Biochemist: A tryptophan stands out on this face of the target, an actinomycete 3-oxoacyl-[acyl-carrier protein] reductase. Our binder is a nanobody, and both chains are numbered sequentially.

Target: MTSLRRDPMPLRGRTALVTGGGRRGGIGHATACRLASYGASVVVHHFAPHDATQDWGADDVEAAVDDVRGHLVAEGAVVAGLHADLADPAEPQRVVQAARRIVGPLDLLVANQALSGSDGPLGDLADELDRHWAVDARASILLAQAWANAHDDARPGGAIVLLTSGQERGPMPGEVAYAAAKAAVAGITPTSSPTAGSGSTR

Starting nanobody: DVQLVESGGGLVQPGGSLRLSCAASESKLRLYDIAWYRQGPGEQRELVAVIDTLDDTKYADSVKGRFTISRDNAKNMVYLLMSNLRPEDTAVYYCNRSRNAPWGQGTQVTVSS

In silico complex, binder last:
């Protein structure tokens, strides 16, 4: 029996923003690598506070972005990093618009950012809870809104993939990244439909 | 792998201005954070200014208010506008995308009366 051949670059010509992708070994980074290996251009958002012993562009983050770039396969596809603190409510829109300036219209949003920190019991300081909400939840909502407002209706397909912050007991990061990349491909691939000529919107 | 070429240096009197240029032959600069560094005689290379991919900028305290970094993606250029130059600004100036990327030859700025 013969099997169908798969498209090795199902995301050729497509563009993605992956938030929280600045740490090698993390889900965001693995997802960005997978999307690049499927032919996409990828913008990798990251945030790490600078410390007094480092210049701009911490070496670990630069290496992580370069690693994603090493997974590029499609002609003309690019990778770039964006540094932004998504606890600031103005930054999600700025990040989406900057990503669009870098790679053009944005087909995919993978929201994976979470505030790094120890698992503390609920009931810690109120400021800590507000900051977790701002990064883990509010930023994803604001990113999705900015993506939707800027989305080019003329481009077919588009997807938002929201990744949870509770990865400690689940599959390995590579397995989550694979699932996220498959979800992105499904969201981009037009559903074949024999619907004759009817116009559709988003 | 990205090779950047600096230009625009020269001899200028104190209080004068120069604009330095950073160009790439094959890479698109909009994809990178770009920084200017300088190195005076017998000194270590020091960071001067950074423009990131959001176009946010940072400056060394010694040049704040006098230097402006900017990016022109259409021309694939990054610039450093230096105003109110002082003799202590005398150095070879370099641009780079990261500390680990290859350094260019730089461009000499000399501020002397």
């Amino acid at each position: 029996m013969t099997s169908l051949r798969r498209d090795p670059m199902p995301l050729r010509g497509r563009t993605a923003l992956v938030t929280g992708g600045g740490r090698r070994g993390g889900i965001g980074h693995a997802t960005a690598c997978r999307l690049a290996s499927y032919g996409a251009s990828v913008v990798v958002h990251h945030f790490a506070p600078h410390d007094a012993t480092q210049d701009w562009g911490a070496d670990d983050v630069e290496a992580a972005v370069d690693d994603v770039r090493g997974h590029l396969v499609a002609e003309g596809a690019v990778v770039a990093g964006l540094h932004a603190d998504l606890a600031d409510p103005a930054e999600p829109q700025r990040v989406v618009q900057a990503a669009r300036r870098i790679v053009g219209p944005l087909d995919l949003l993978v929201a994976n950012q979470a505030l790094s920190g120890s698992d503390g019991p609920l009931g810690d300081l109120a400021d800590e809870l507000d900051r977790h909400w701002a990064v883990d939840a509010r930023a994803s909502i604001l990113l999705a809104q900015a993506w939707a407002n800027a989305h080019d209706d003329a481009r077919p397909g588009g997807a938002i993939v929201l990744l949870t912050s509770g990865q400690e007991r689940g599959p390995m990061p590579g397995e989550v990244a694979y699932a996220a990349a498959k979800a992105a491909v499904a969201g981009i691939t037009p559903t074949s439909s024999p619907t004759a000529g009817s116009g559709s919107t988003r | 792998d990205v090779q950047l070429v600096e230009s625009g240096g020269g001899l200028v009197q104190p209080g004068g201005s120069l604009r330095l240029s950073c160009a790439a032959s094959e890479s698109k600069l909009r994809l990178y954070d770009i920084a200017w560094y300088r190195q005076g005689p017998g000194e270590q290379r020091e960071l001067v200014a950074v423009i990131d991919t959001l176009d946010d900028t940072k400056y060394a305290d010694s040049v704040k208010g006098r230097f402006t970094i900017s990016r022109d993606n259409a021309k694939n250029m990054v610039y450093l506008l230096m105003s109110n130059l002082r003799p202590e600004d005398t150095a070879v100036y370099y641009c780079n995308r990261s500390r680990n990327a290859p350094w260019g030859q730089g461009t000499q700025v000399t501020v002397s009366s």

How do they meet?

Structural biologist: The structures and binding outcomes here are all computed, not measured. That tryptophan, target W56, lies against binder D33, A35, L47 and V50. CDR1 and CDR2 reach the target's strand residues V78 to L82 and nearby helices, while CDR3 pairs arginines with target aspartates.

Biochemist: Take Y32T in the binder's CDR1, where the tyrosine rests against target R69.

Structural biologist: Predicted affinity decreases sharply, and no reliable pose emerges. Threonine probably cannot replace the broad surface a ring offers an arginine.

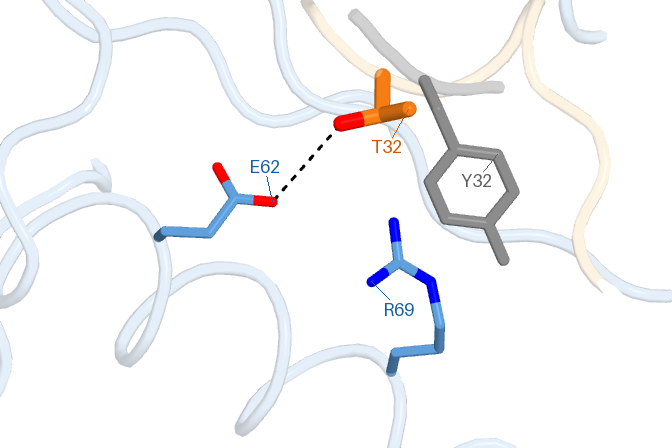
Y32T near target E62 and R69, with the old side chain gray, the new one orange and target residues blue. The close-ups each come from a single predicted structure, whose polar contacts are dashed; the discussion ignores those that don't recur across predictions.

Biochemist: What about L54V in CDR2? The leucine contacts target L82, R94 and A98.

Structural biologist: It scores level with the baseline, our best design so far, so leucine stays. Valine keeps only A98 and the pose shifts. Binder D33 leaves target W56, while binder L31 gains a backbone hydrogen bond to target R69, perhaps compensating.

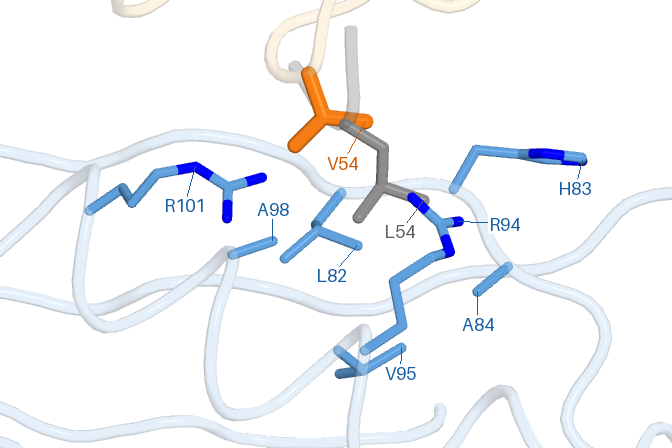
L54V with target L82, R94, V95 and A98.

Biochemist: And D33W/R99K? In CDR1, D33 touches target W56; in CDR3, R99 forms a salt bridge with target D59.

Structural biologist: Predicted affinity is essentially unchanged, and neither swap is kept. The new tryptophan meets target G57 and H83, and the lysine holds D59 through packing and a backbone hydrogen bond. The gains and losses may cancel.

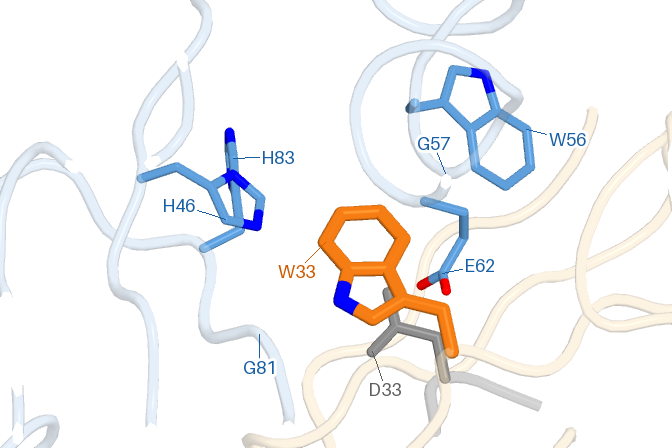
D33W with target W56, G57 and H83.

Biochemist: How does R30W/D33S fare in CDR1? R30 hydrogen-bonds to the backbone of target I102, and D33 lies on target W56.

Structural biologist: This variant outperforms in silico and becomes the baseline. W30 only grazes I102 and S33 brushes target E62, but binder R99 gains a salt bridge with target D55. Removing an acid near E62 may help, though neither swap can take the credit alone.

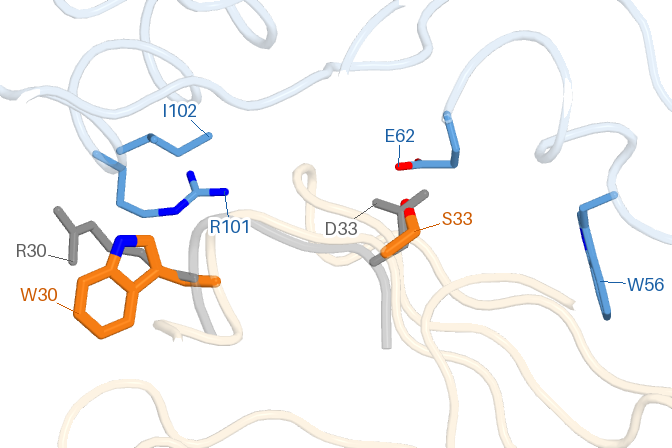
R30W/D33S with target W56, E62, R101 and I102.

Biochemist: Next is Y32R/R97K. Y32 leans on target R69, while R97 in CDR3 pairs with target E62 and D66, close to R69's like charge.

Structural biologist: It scores far below the baseline, with no dependable pose. An arginine at 32 could repel R69, and lysine might serve the two acids less well, but the effects can't be separated.

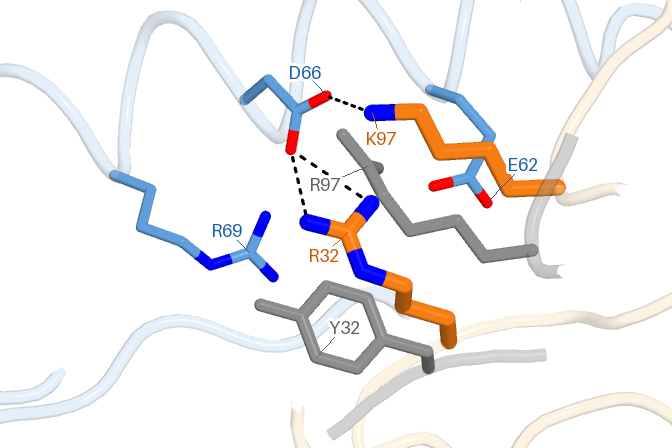
Y32R/R97K with target E62, D66 and R69.

Biochemist: Consider L31F/V50W. L31 in CDR1 contacts target V78 and A80, and its backbone bonds to target R69. V50 in CDR2 sits against target W56.

Structural biologist: The pair underperforms badly in silico, and the binder has no convincing placement. Both swaps add bulk at existing contacts, so either ring might crowd the interface.

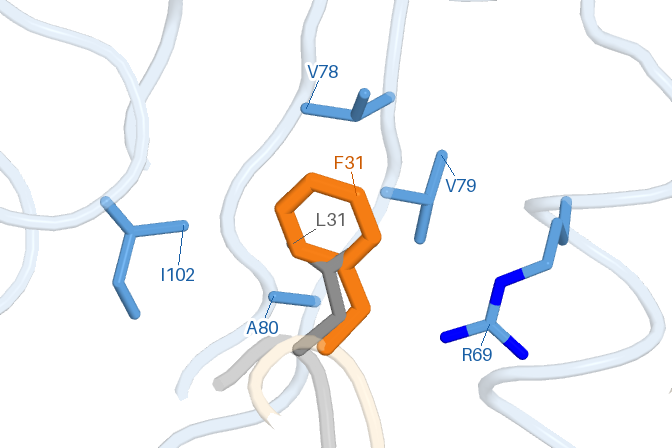
L31F with target R69, V78, A80 and I102.

Biochemist: What happens with D52S/L54K in CDR2? D52 skims target H83, and L54 nestles against target L82 and A98.

Structural biologist: Predicted affinity decreases steeply, leaving no trustworthy pose. Lysine would bring positive charge to a hydrophobic patch flanked by target R94 and R101. That is a plausible cause, although D52 could matter too.

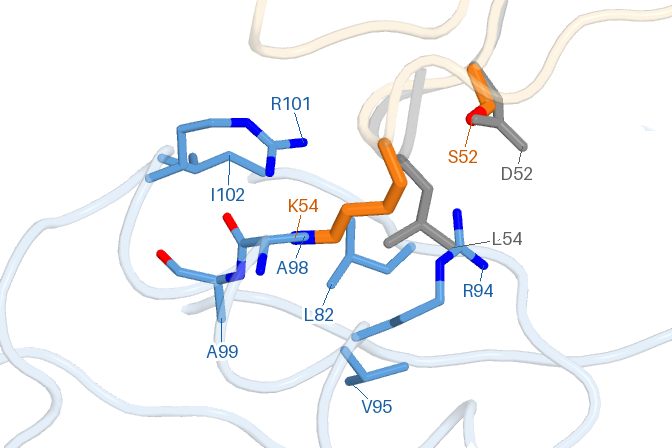
D52S/L54K laid onto the earlier design's pose, with target L82, R94, A98 and R101.

Biochemist: Now Y32V, replacing the ring that lies against target R69.

Structural biologist: That scores below the baseline. Valine hardly reaches R69, which suggests that a small hydrophobic group is no substitute for tyrosine.

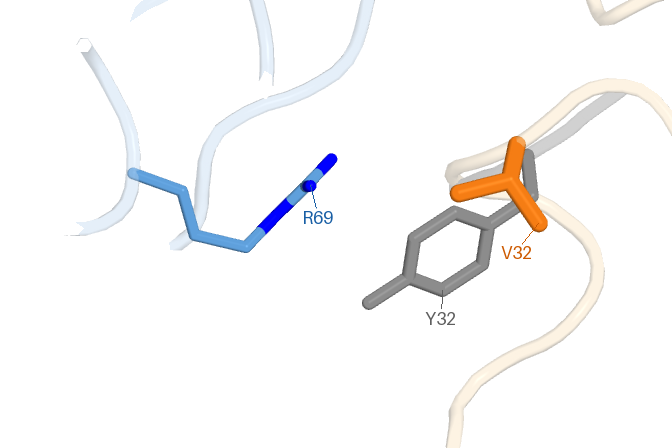
Y32V beside target R69.

Biochemist: And T53I? This CDR2 threonine hydrogen-bonds to the backbone of target G81.

Structural biologist: The result is a large decrease in predicted affinity, without a credible pose. Isoleucine is branched like threonine but larger and has no hydroxyl, so it probably forfeits an anchor on the target's strand.

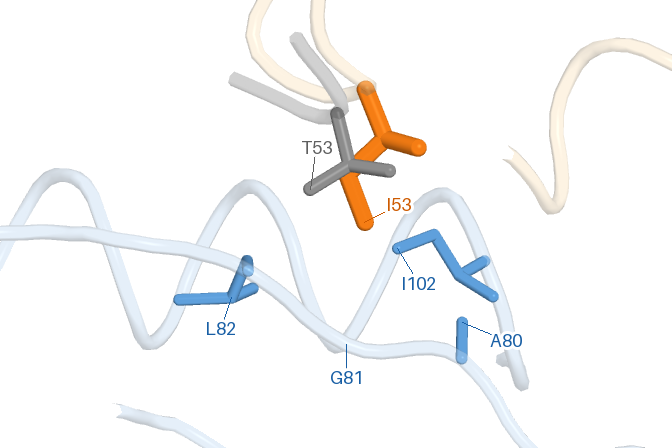
T53I with target A80, G81 and L82.

Biochemist: Then there is Y59L/R97L. Y59 in CDR2 just brushes target W56, and R97 bridges target E62 and D66.

Structural biologist: The baseline scores far above it. L59 makes no lasting contact, L97 scarcely meets E62, and binder R99 loses its salt bridge to target D55. Lost charge pairing is the likeliest explanation, though Y59L may contribute.

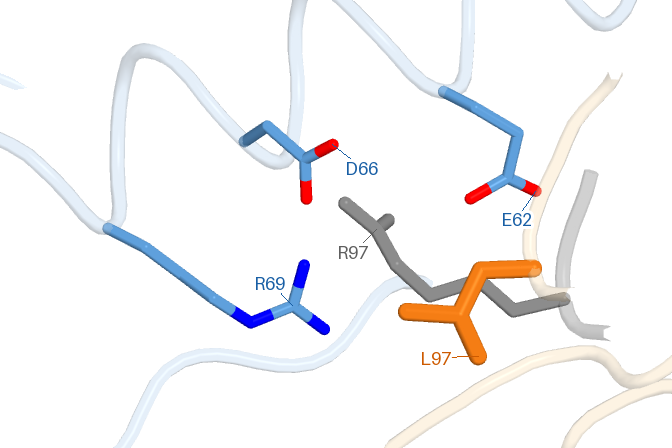
R97L with target E62, D66 and R69.

Biochemist: What about Y32D, putting an acid where tyrosine meets target R69?

Structural biologist: It underperforms in silico. The aspartate does form a salt bridge with R69, and binder W30 settles against target I102, but binder R97 leaves target D66 and R69. The new charge pair apparently doesn't repay the loss of the ring and the D66 bridge.

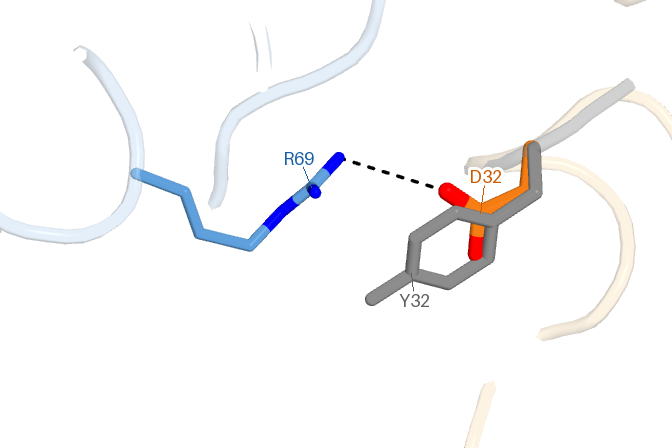
Y32D beside target R69.

Biochemist: How about L54M, at the leucine touching target L82 and A98?

Structural biologist: Predicted affinity increases, making this the new baseline. Methionine keeps L82 and trades A98 for target R94 and V95, while binder W30 packs against target I102. A longer, flexible, uncharged chain seems to fit between strand and helix more comfortably.

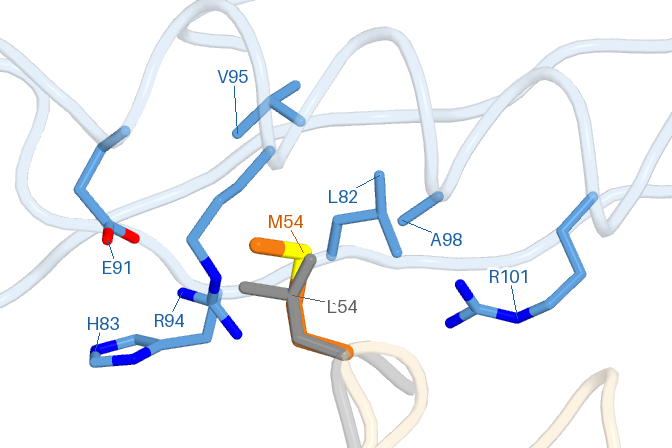
L54M with target L82, R94, V95 and A98.

Biochemist: Take L31M/Y32F in CDR1, where L31 contacts target V78 and Y32 contacts target R69.

Structural biologist: This variant scores far below the baseline. Methionine still reaches V78, but phenylalanine makes only glancing contact with R69. Tyrosine's hydroxyl may matter as well as its ring, although L31M could share the blame.

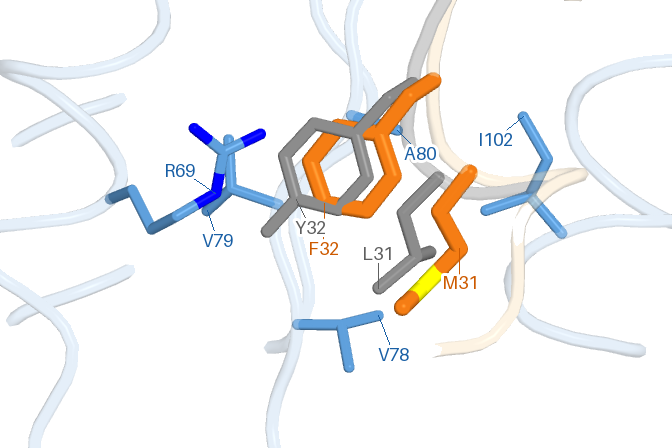
L31M/Y32F with target R69, V78 and A80.

Biochemist: And W30I in CDR1? The tryptophan rests on target I102.

Structural biologist: Isoleucine outperforms it in silico and joins the baseline. It lies against the same I102, so the contacts don't explain the gain. A compact aliphatic side chain may simply fit more easily.

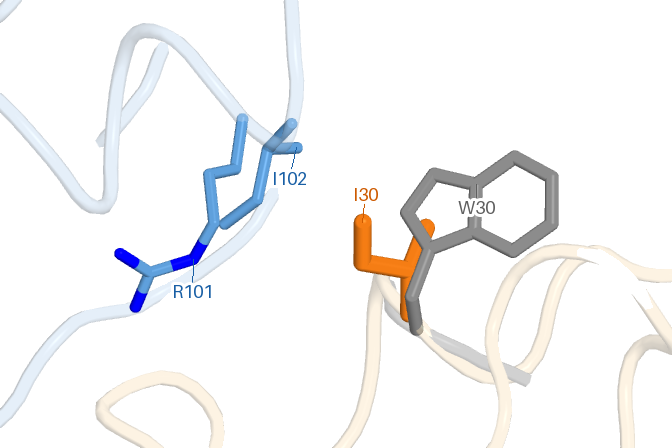
W30I with target R101 and I102.

Biochemist: What about N96V/R97K in CDR3? N96 has no stable target contact, and R97 pairs with target D66, near target R69.

Structural biologist: Predicted affinity holds about steady, so the baseline stands. Lysine gives up the salt bridge and only grazes target W56. However, binder V96, S33 and R99 now pack against W56, and binder Y37 hydrogen-bonds to it, which may offset the loss.

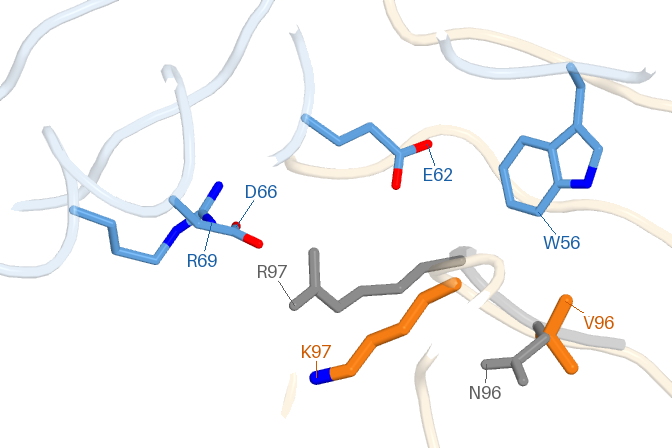
N96V/R97K with target W56, E62, D66 and R69.

Biochemist: Which design comes out best overall?

Structural biologist: The one carrying R30I/D33S/L54M. It scores far above the starting nanobody, and its interface is predicted with confidence.

Final nanobody: DVQLVESGGGLVQPGGSLRLSCAASESKLILYSIAWYRQGPGEQRELVAVIDTMDDTKYADSVKGRFTISRDNAKNMVYLLMSNLRPEDTAVYYCNRSRNAPWGQGTQVTVSS

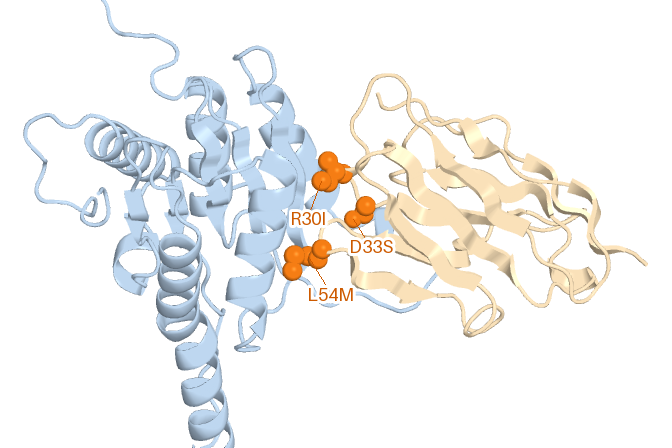
The whole final complex, target pale blue and binder pale orange, with side chains that differ from the start as orange spheres.

Biochemist: So what does this target want from a binder?

Structural biologist: The predictions favor aliphatic side chains on its hydrophobic patches: binder I30 on target I102, L31 on target V78 and A80, L47 and V50 on target W56, and M54 against target L82, R94 and V95. They also favor tyrosine at binder 32 against target R69, and threonine at 53 for the backbone of target G81.

Salt bridges complete the modelled interface, joining binder D56 to target R94, binder R97 to target D66, and binder R99 to target D55. Serine at binder 33 is carried along without an isolated benefit.

Avoid replacing Y32, since every variant that does so scores lower, and avoid isoleucine at 53. On weaker evidence from paired swaps, the predictions also discourage bulky rings at 31 and 50, lysine at 54, and removing the positive charge at 97.